Reshaping a minibinder for a PsrA repressor-like protein

The target, from an Actinomycetes PsrA tetracycline repressor-like C-terminal domain-containing protein: MTAAASVNVAAVTTAFGGRSALIDALFARLMKPINDERARRYAALGGQPCVSDITRAFFEPLAVVNPEDGSATSALLRLLVTDPDTAPIDRLLRDPGIAQFDELLAQALSKLPAKDRVERIRHAVGTALSVTAWSKEENGLRPGRALNSLLAFINAGIAAPS

The starting minibinder, 93 residues long: SDKVEKLLKEMDEVIKDYEEDPNADPEEFIEKVSSISKRIYDELKKNEVPDEVLAEVTDEILDILLLILKNGIKSEYIDKIQDLNIKIAGILN

Predicted complex (target, then binder):
Amino acid sequence: MTAAASVNVAAVTTAFGGRSALIDALFARLMKPINDERARRYAALGGQPCVSDITRAFFEPLAVVNPEDGSATSALLRLLVTDPDTAPIDRLLRDPGIAQFDELLAQALSKLPAKDRVERIRHAVGTALSVTAWSKEENGLRPGRALNSLLAFINAGIAAPS
Amino acid sequence: SDKVEKLLKEMDEVIKDYEEDPNADPEEFIEKVSSISKRIYDELKKNEVPDEVLAEVTDEILDILLLILKNGIKSEYIDKIQDLNIKIAGILN
């Protein structure tokens, strides 16, 4: 038993039960084709991609892969942000696509301390969450002007001087 | 068990209420179904149902709920949940 006086085994079984685990599992299923596209784009980046190439590879698939799923994505994000037991950004950072995005940014921003890089990634993900979660009428992140505006904002923040 | 049968009846009542509501909100439906699904999962685990069976049942309900999020509540998805309920009832008997 832990120091909390009882063992909470919810963390071991969260994938199979509970509101949070169910929402996480639904989100992972929706993100699978997006993460497949991210992987294809990362493989195409060449040896030393710049920040703007890396962020486009990570964020553009949200706008262009299965655009008919945008309303379902927004609905799941709203269910996630209303969960009283967890921070939504921390849950989004568990997405498998984050690890390679972080690795690529570490190479492109090799002089930036890892702690600062992680914080910038959190801000970028939080900005994208704001765009995708809070308007049913938008049905998620749209390609074109909206995507390019988001990327311009994110790139300025991620590439800022330390 | 008696608890699983009660939970399956509760599930059937929820899906009936939402199937007959032309203004049904898929997010509310998913919230209610997920709550009952957790309680069923916990009872099956207490009855030592193997983790592989629990994972299969969980995967089935997740696929149905994703279809509902994408396409709205439809009778074909309600039928799939009812079929899953029958399968769950058979696991303990």

The site is mostly helical. It offers hydrophobic side chains, including Phe16, Leu22, Leu26 and Leu79, along with the charged Arg19, Arg29, Asp69 and Arg78. The binder meets it with its second and third helices. All structures and binding outcomes here are computed, and none comes from an experiment. Each variant is made from, and compared with, the template, meaning the best design so far.

1. What does E27L/A55V do? Result: predicted binding is essentially unchanged. On helix 2, Leu27 trades glutamate's salt bridge to target Arg78 for packing against target Leu79. On helix 3, Val55 reaches target Val9, where alanine has no steady contact. Gains and losses may cancel, and the starting design remains the template.

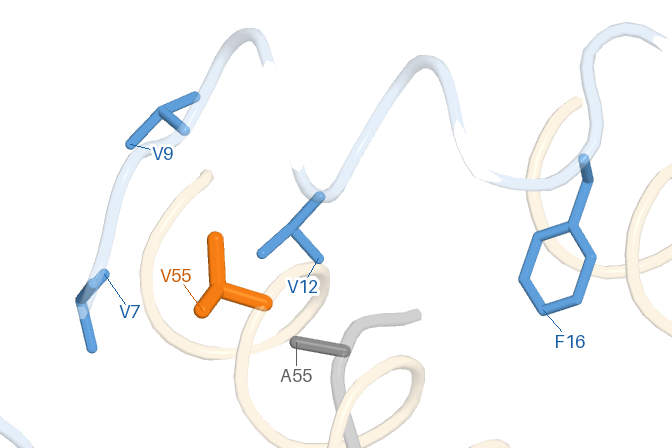
A55V near target Val9, Val12 and Phe16, with the old side chain gray, the new one orange and target residues blue. These views use one predicted model apiece and draw its polar contacts as dashes; the discussion ignores those that don't recur across predictions.

2. How does E31Y/L62G/L69I fare? Result: it is predicted to bind far more weakly. No reliable pose emerges, so only the old contacts offer clues. Binder Glu31 pairs with target Arg19, Leu62 rests against target Leu22, Ala25, Leu26 and Arg29, and Leu69 meets target Ala75 and Leu76. Glycine plausibly empties a central patch and loosens helix 3, though any of the changes could contribute.

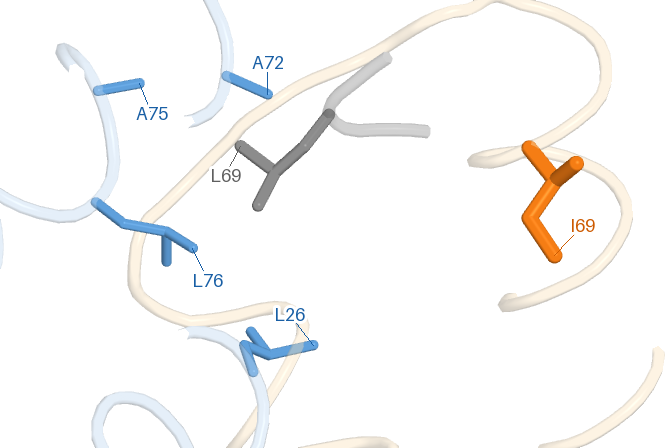
L69I near target Ala75 and Leu76, with the variant laid onto the template's pose.

3. What about E31Y/S34L/Y41V, all on helix 2? Result: predicted binding is sharply reduced, and the binder's placement is uncertain. Tyrosine cannot reproduce Glu31's salt bridge to target Arg19, and valine is probably too short to cover target Thr13 and Phe16 as Tyr41 does. The effect of enlarging Ser34, beside target Leu22, cannot be separated out.

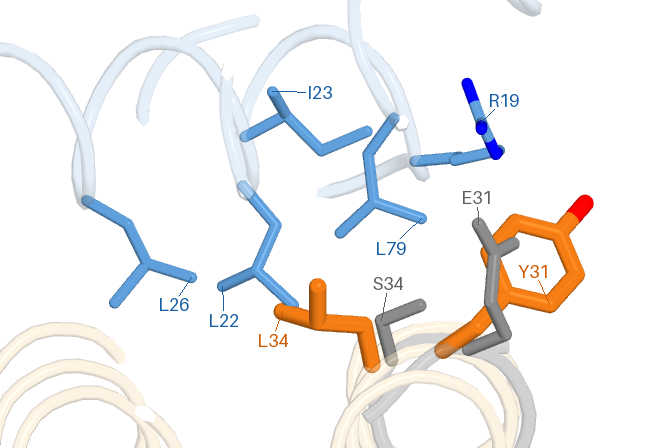
S34L and E31Y near target Arg19, Leu22 and Leu79, with the variant laid onto the template's pose.

4. What follows from E31R/K38R/L69Y? Result: these changes are predicted to destabilize the complex greatly, leaving no dependable pose. Arg31 puts a positive charge where glutamate pairs with target Arg19, and Tyr69 may crowd leucine's spot beside target Ala75 and Leu76. The original Lys38 only grazes target Gly17 and Gly18.

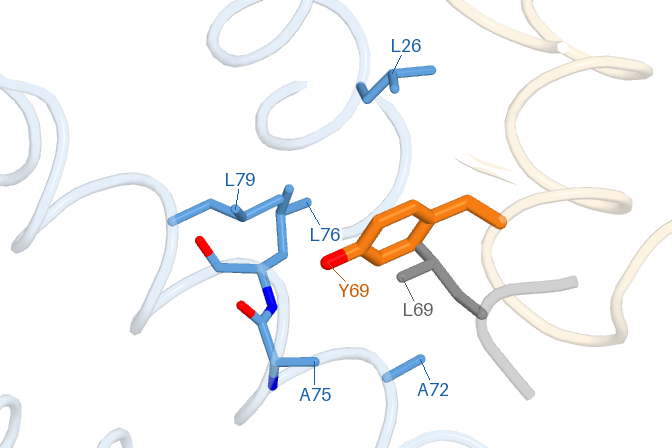
L69Y among target Ala72, Ala75, Leu76 and Leu79.

5. How does E31D/L67E compare? Result: it is predicted to bind more tightly and becomes the template. Asp31 keeps the salt bridge to target Arg19 but gives up glutamate's contact with target Leu79. Position 67, on helix 3, has no steady target contact before or after. The contacts do not explain the gain.

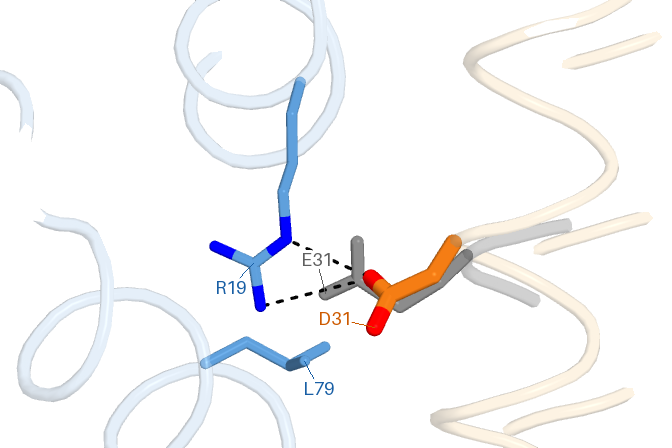
E31D with target Arg19 and Leu79.

6. What happens with D59W/L62F/D63E on helix 3? Result: predicted binding is greatly reduced. In the template, Asp59 and Asp63 both form salt bridges to target Arg29, and Leu62 packs against that same arginine. The variant has no trustworthy pose, but removing one acid while adding two bulky rings could disrupt this arrangement.

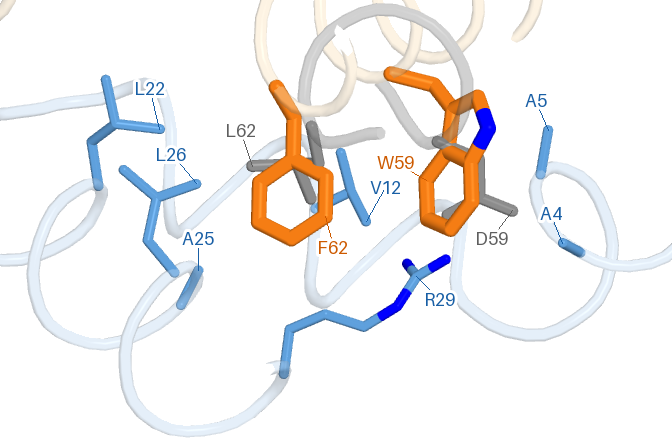
L62F and D59W near target Val12, Leu26 and Arg29.

7. And L62F alone? Result: the variant is predicted to bind more weakly. Phenylalanine keeps leucine's contacts with target Ala25, Leu26 and Arg29 and adds Ala15, Phe16 and Leu22, while binder Leu66 loses touch with target Arg29. Touching more residues need not mean fitting better: the rigid ring may disturb the packing around it.

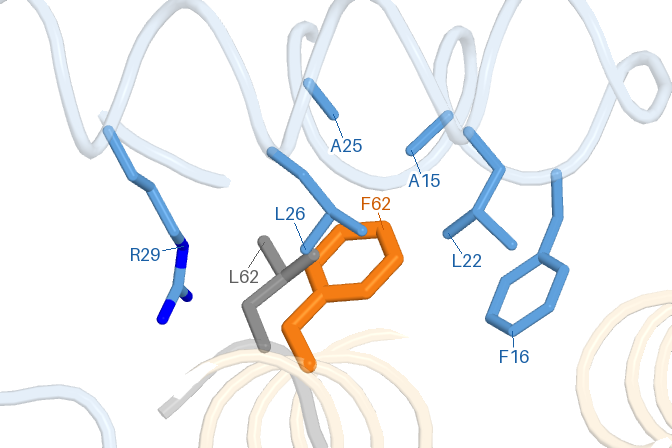
L62F among target Phe16, Leu22, Leu26 and Arg29.

8. Where does E27Q/S34H/I61L lead? Result: predicted binding is improved, making this the new template. His34 retains serine's contact with target Leu22, reaches Phe16 and hydrogen-bonds to the backbone of Ala15. Gln27 stays against target Leu79 without the Arg78 salt bridge, and Leu61, on helix 3, touches target Phe16 less than isoleucine does. A ring that both packs and hydrogen-bonds is an appealing explanation, but histidine is not tested alone.

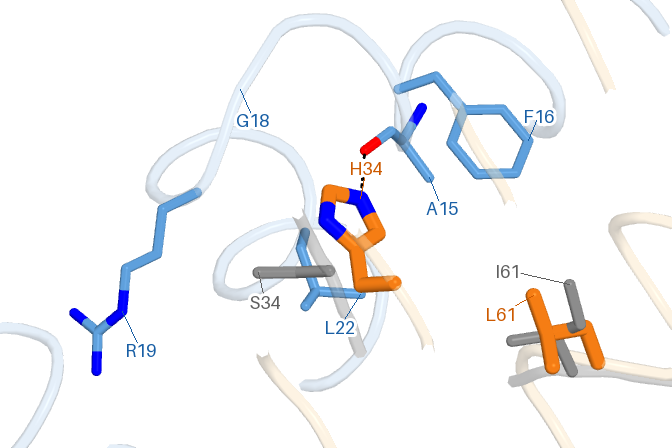
S34H and I61L near target Ala15, Phe16 and Leu22.

9. What is the effect of S37G/K38R/L65V? Result: it is predicted to destabilize the complex. Gly37, on helix 2, largely loses serine's contact with target Phe16, while Arg38 meets that ring as lysine does. Val65, on helix 3, gains packing against target Leu26, but binder His34 loses its hydrogen bond to target Ala15. That loss and glycine's flexibility may outweigh the new contacts.

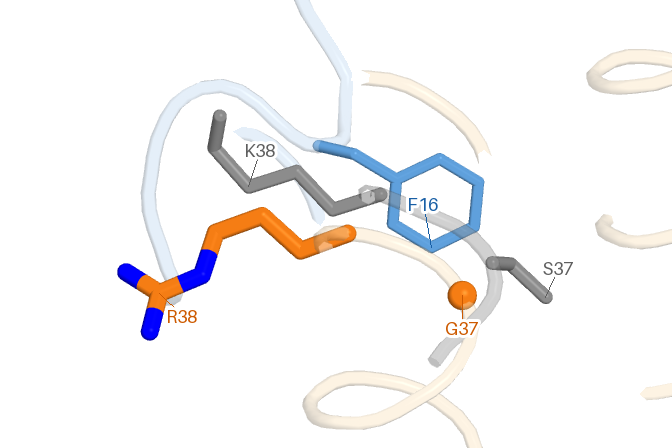
K38R and S37G beside target Phe16.

10. How does D31T/K38R/D59R perform? Result: it is predicted to bind much more weakly. Thr31 loses the salt bridge to target Arg19, and Arg59 replaces an acidic partner of target Arg29 with a like charge that scarcely reaches it. Arg38 adds a hydrogen bond to the backbone of target Phe16, apparently too little compensation.

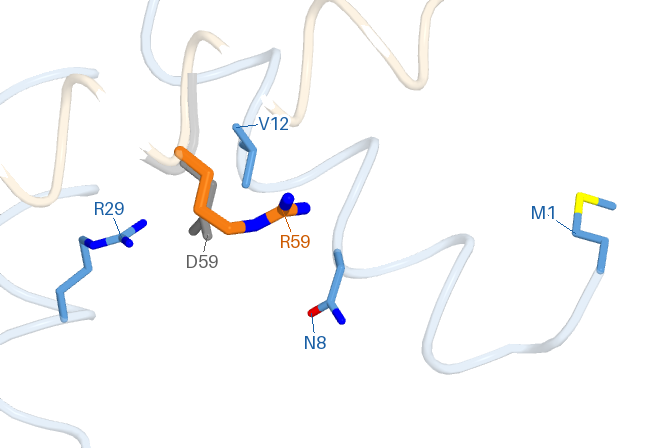
D59R near target Val12 and Arg29.

11. What comes of K38R/D63T? Result: predicted binding stays about level, and the template is kept. Arg38 again hydrogen-bonds to the target's Phe16 backbone, while Thr63 holds target Arg29 by a hydrogen bond instead of a salt bridge. Either the charge at 63 is dispensable while Asp59 remains, or the two changes offset each other.

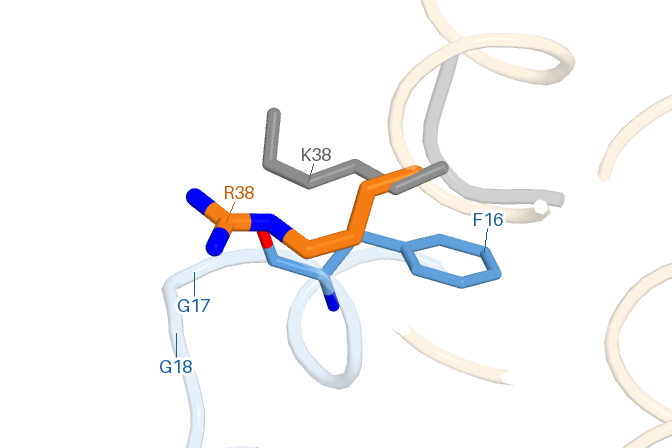
K38R beside target Phe16, Gly17 and Gly18.

12. What does D31N/L65I/K70Q bring? Result: predicted binding is reduced by a wide margin. Asn31 hydrogen-bonds to target Arg19 but lacks aspartate's charge, and Gln70, on helix 3, gives up lysine's salt bridge to Asp69 in a target loop. Ile65 packs against target Leu26, which leucine only brushes, yet the lost charge pairs probably matter more.

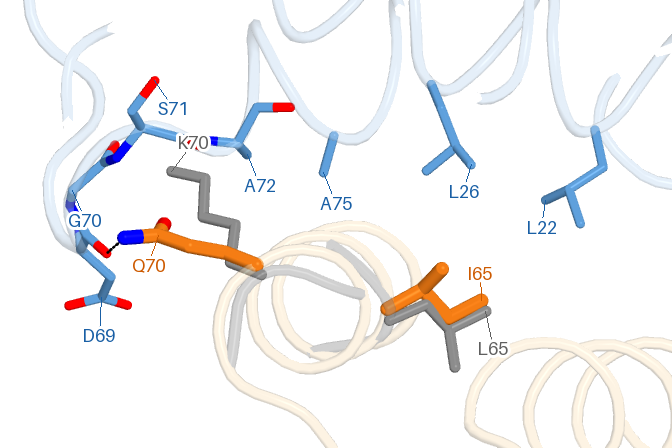
K70Q and L65I near target Leu26, Asp69 and Ala72, with the old binder laid onto the new pose.

13. How about S37V/D59E/K70N? Result: this variant is predicted to bind far more weakly, with no convincing pose. In the template, these positions meet target Phe16, Arg29 and Asp69, respectively. Branched valine may fit poorly, glutamate carries its charge farther out, and asparagine cannot form lysine's salt bridge. Any of these could be responsible.

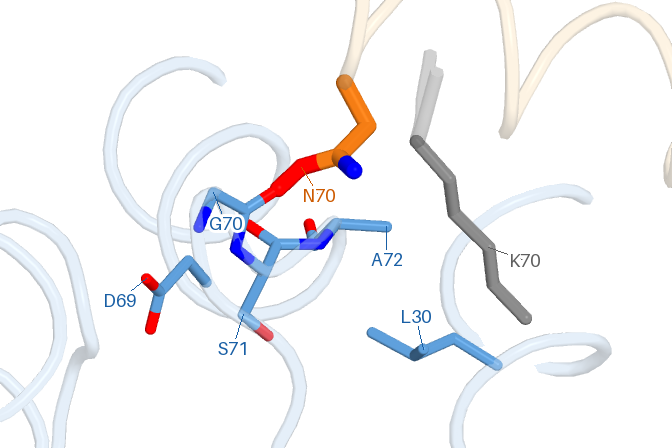
K70N near target Leu30, Asp69 and Ala72.

14. What happens with Q27E/D59E? Result: predicted binding is reduced. Glu27 touches target Leu79, as glutamine does, without recovering the Arg78 salt bridge. Glu59 still pairs with target Arg29 and also reaches Val7 and Val12, while binder Asp31 loses its packing against target Arg19. These shifts give no clear reason for the decline.

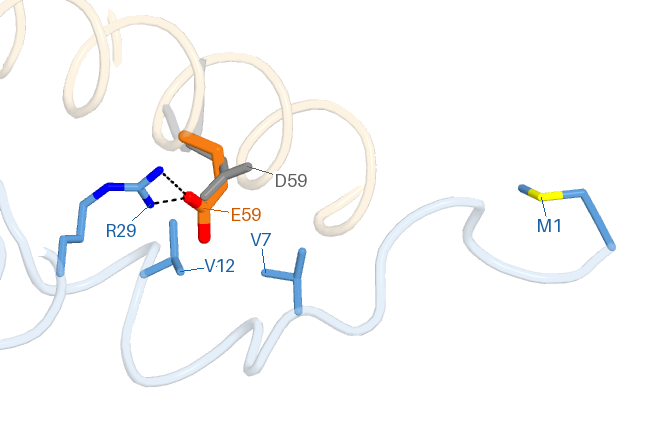
D59E with target Val7, Val12 and Arg29.

15. How does I30E/Y41F/K70S turn out? Result: it is predicted to destabilize the complex severely, and the new contacts cannot be trusted. Glu30, on helix 2, introduces a charge where isoleucine skims hydrophobic target Leu22. Phe41 removes the hydroxyl from the ring facing target Thr13 and Phe16, and Ser70 removes the charge paired with target Asp69. Each is a possible cost.

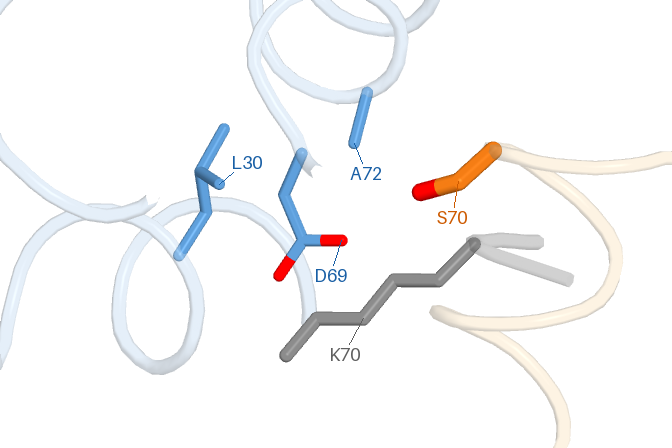
K70S near target Leu30, Asp69 and Ala72.

16. What does L69V do by itself? Result: it is predicted to stabilize the complex and is kept. Valine retains leucine's contact with target Ala75, exchanges Leu76 for Leu79, and hydrogen-bonds through its backbone to target Arg78. Binder Leu62 also regains target Leu26. The shorter side chain may let helix 3 settle more snugly.

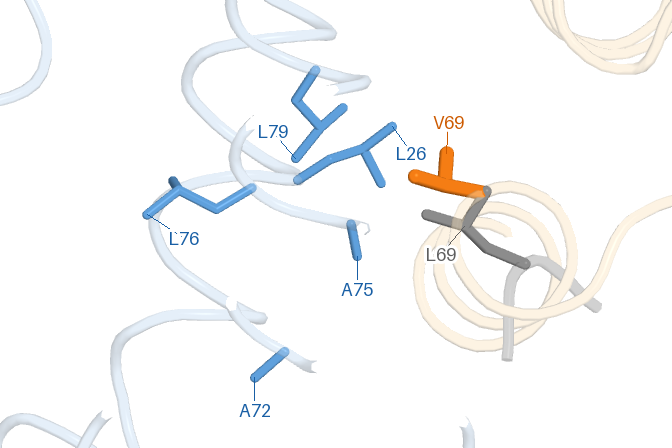
L69V among target Leu26, Ala75, Leu76 and Leu79.

The best design overall is variant 16, which carries E27Q/E31D/S34H/I61L/L67E/L69V and is predicted to bind far more tightly than the start.

Its sequence: SDKVEKLLKEMDEVIKDYEEDPNADPQEFIDKVHSISKRIYDELKKNEVPDEVLAEVTDELLDILLEIVKNGIKSEYIDKIQDLNIKIAGILN

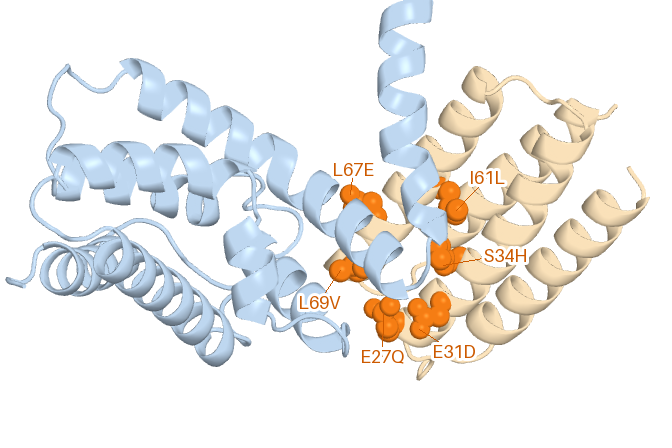
The final complex, with the target pale blue, the binder pale orange and side chains that differ from the start as orange spheres.

What does this target want from a binder? The predictions favor short acidic side chains facing its arginines: Asp31 for target Arg19, and Asp59, supported by Asp63, for target Arg29. Predicted binding falls in every variant that removes the acid at 31 or replaces Asp59, although each carries other changes too.

Around target Phe16, the favored design places His34, Ser37, Lys38, Tyr41 and Thr58, with histidine also hydrogen-bonding to the target backbone. The cleanest evidence concerns hydrophobic size on helix 3, where single changes favor leucine over phenylalanine at 62 and valine over leucine at 69. Binder position 27 appears not to need a charge.

The predictions argue against extra bulk at 62 and, less directly, against glycine in the contact helices, positive charges facing target Arg19 or Arg29, and replacing binder Tyr41. Replacing binder Lys70 also calls for caution, though it is never changed alone and is not among the final design's steady contacts.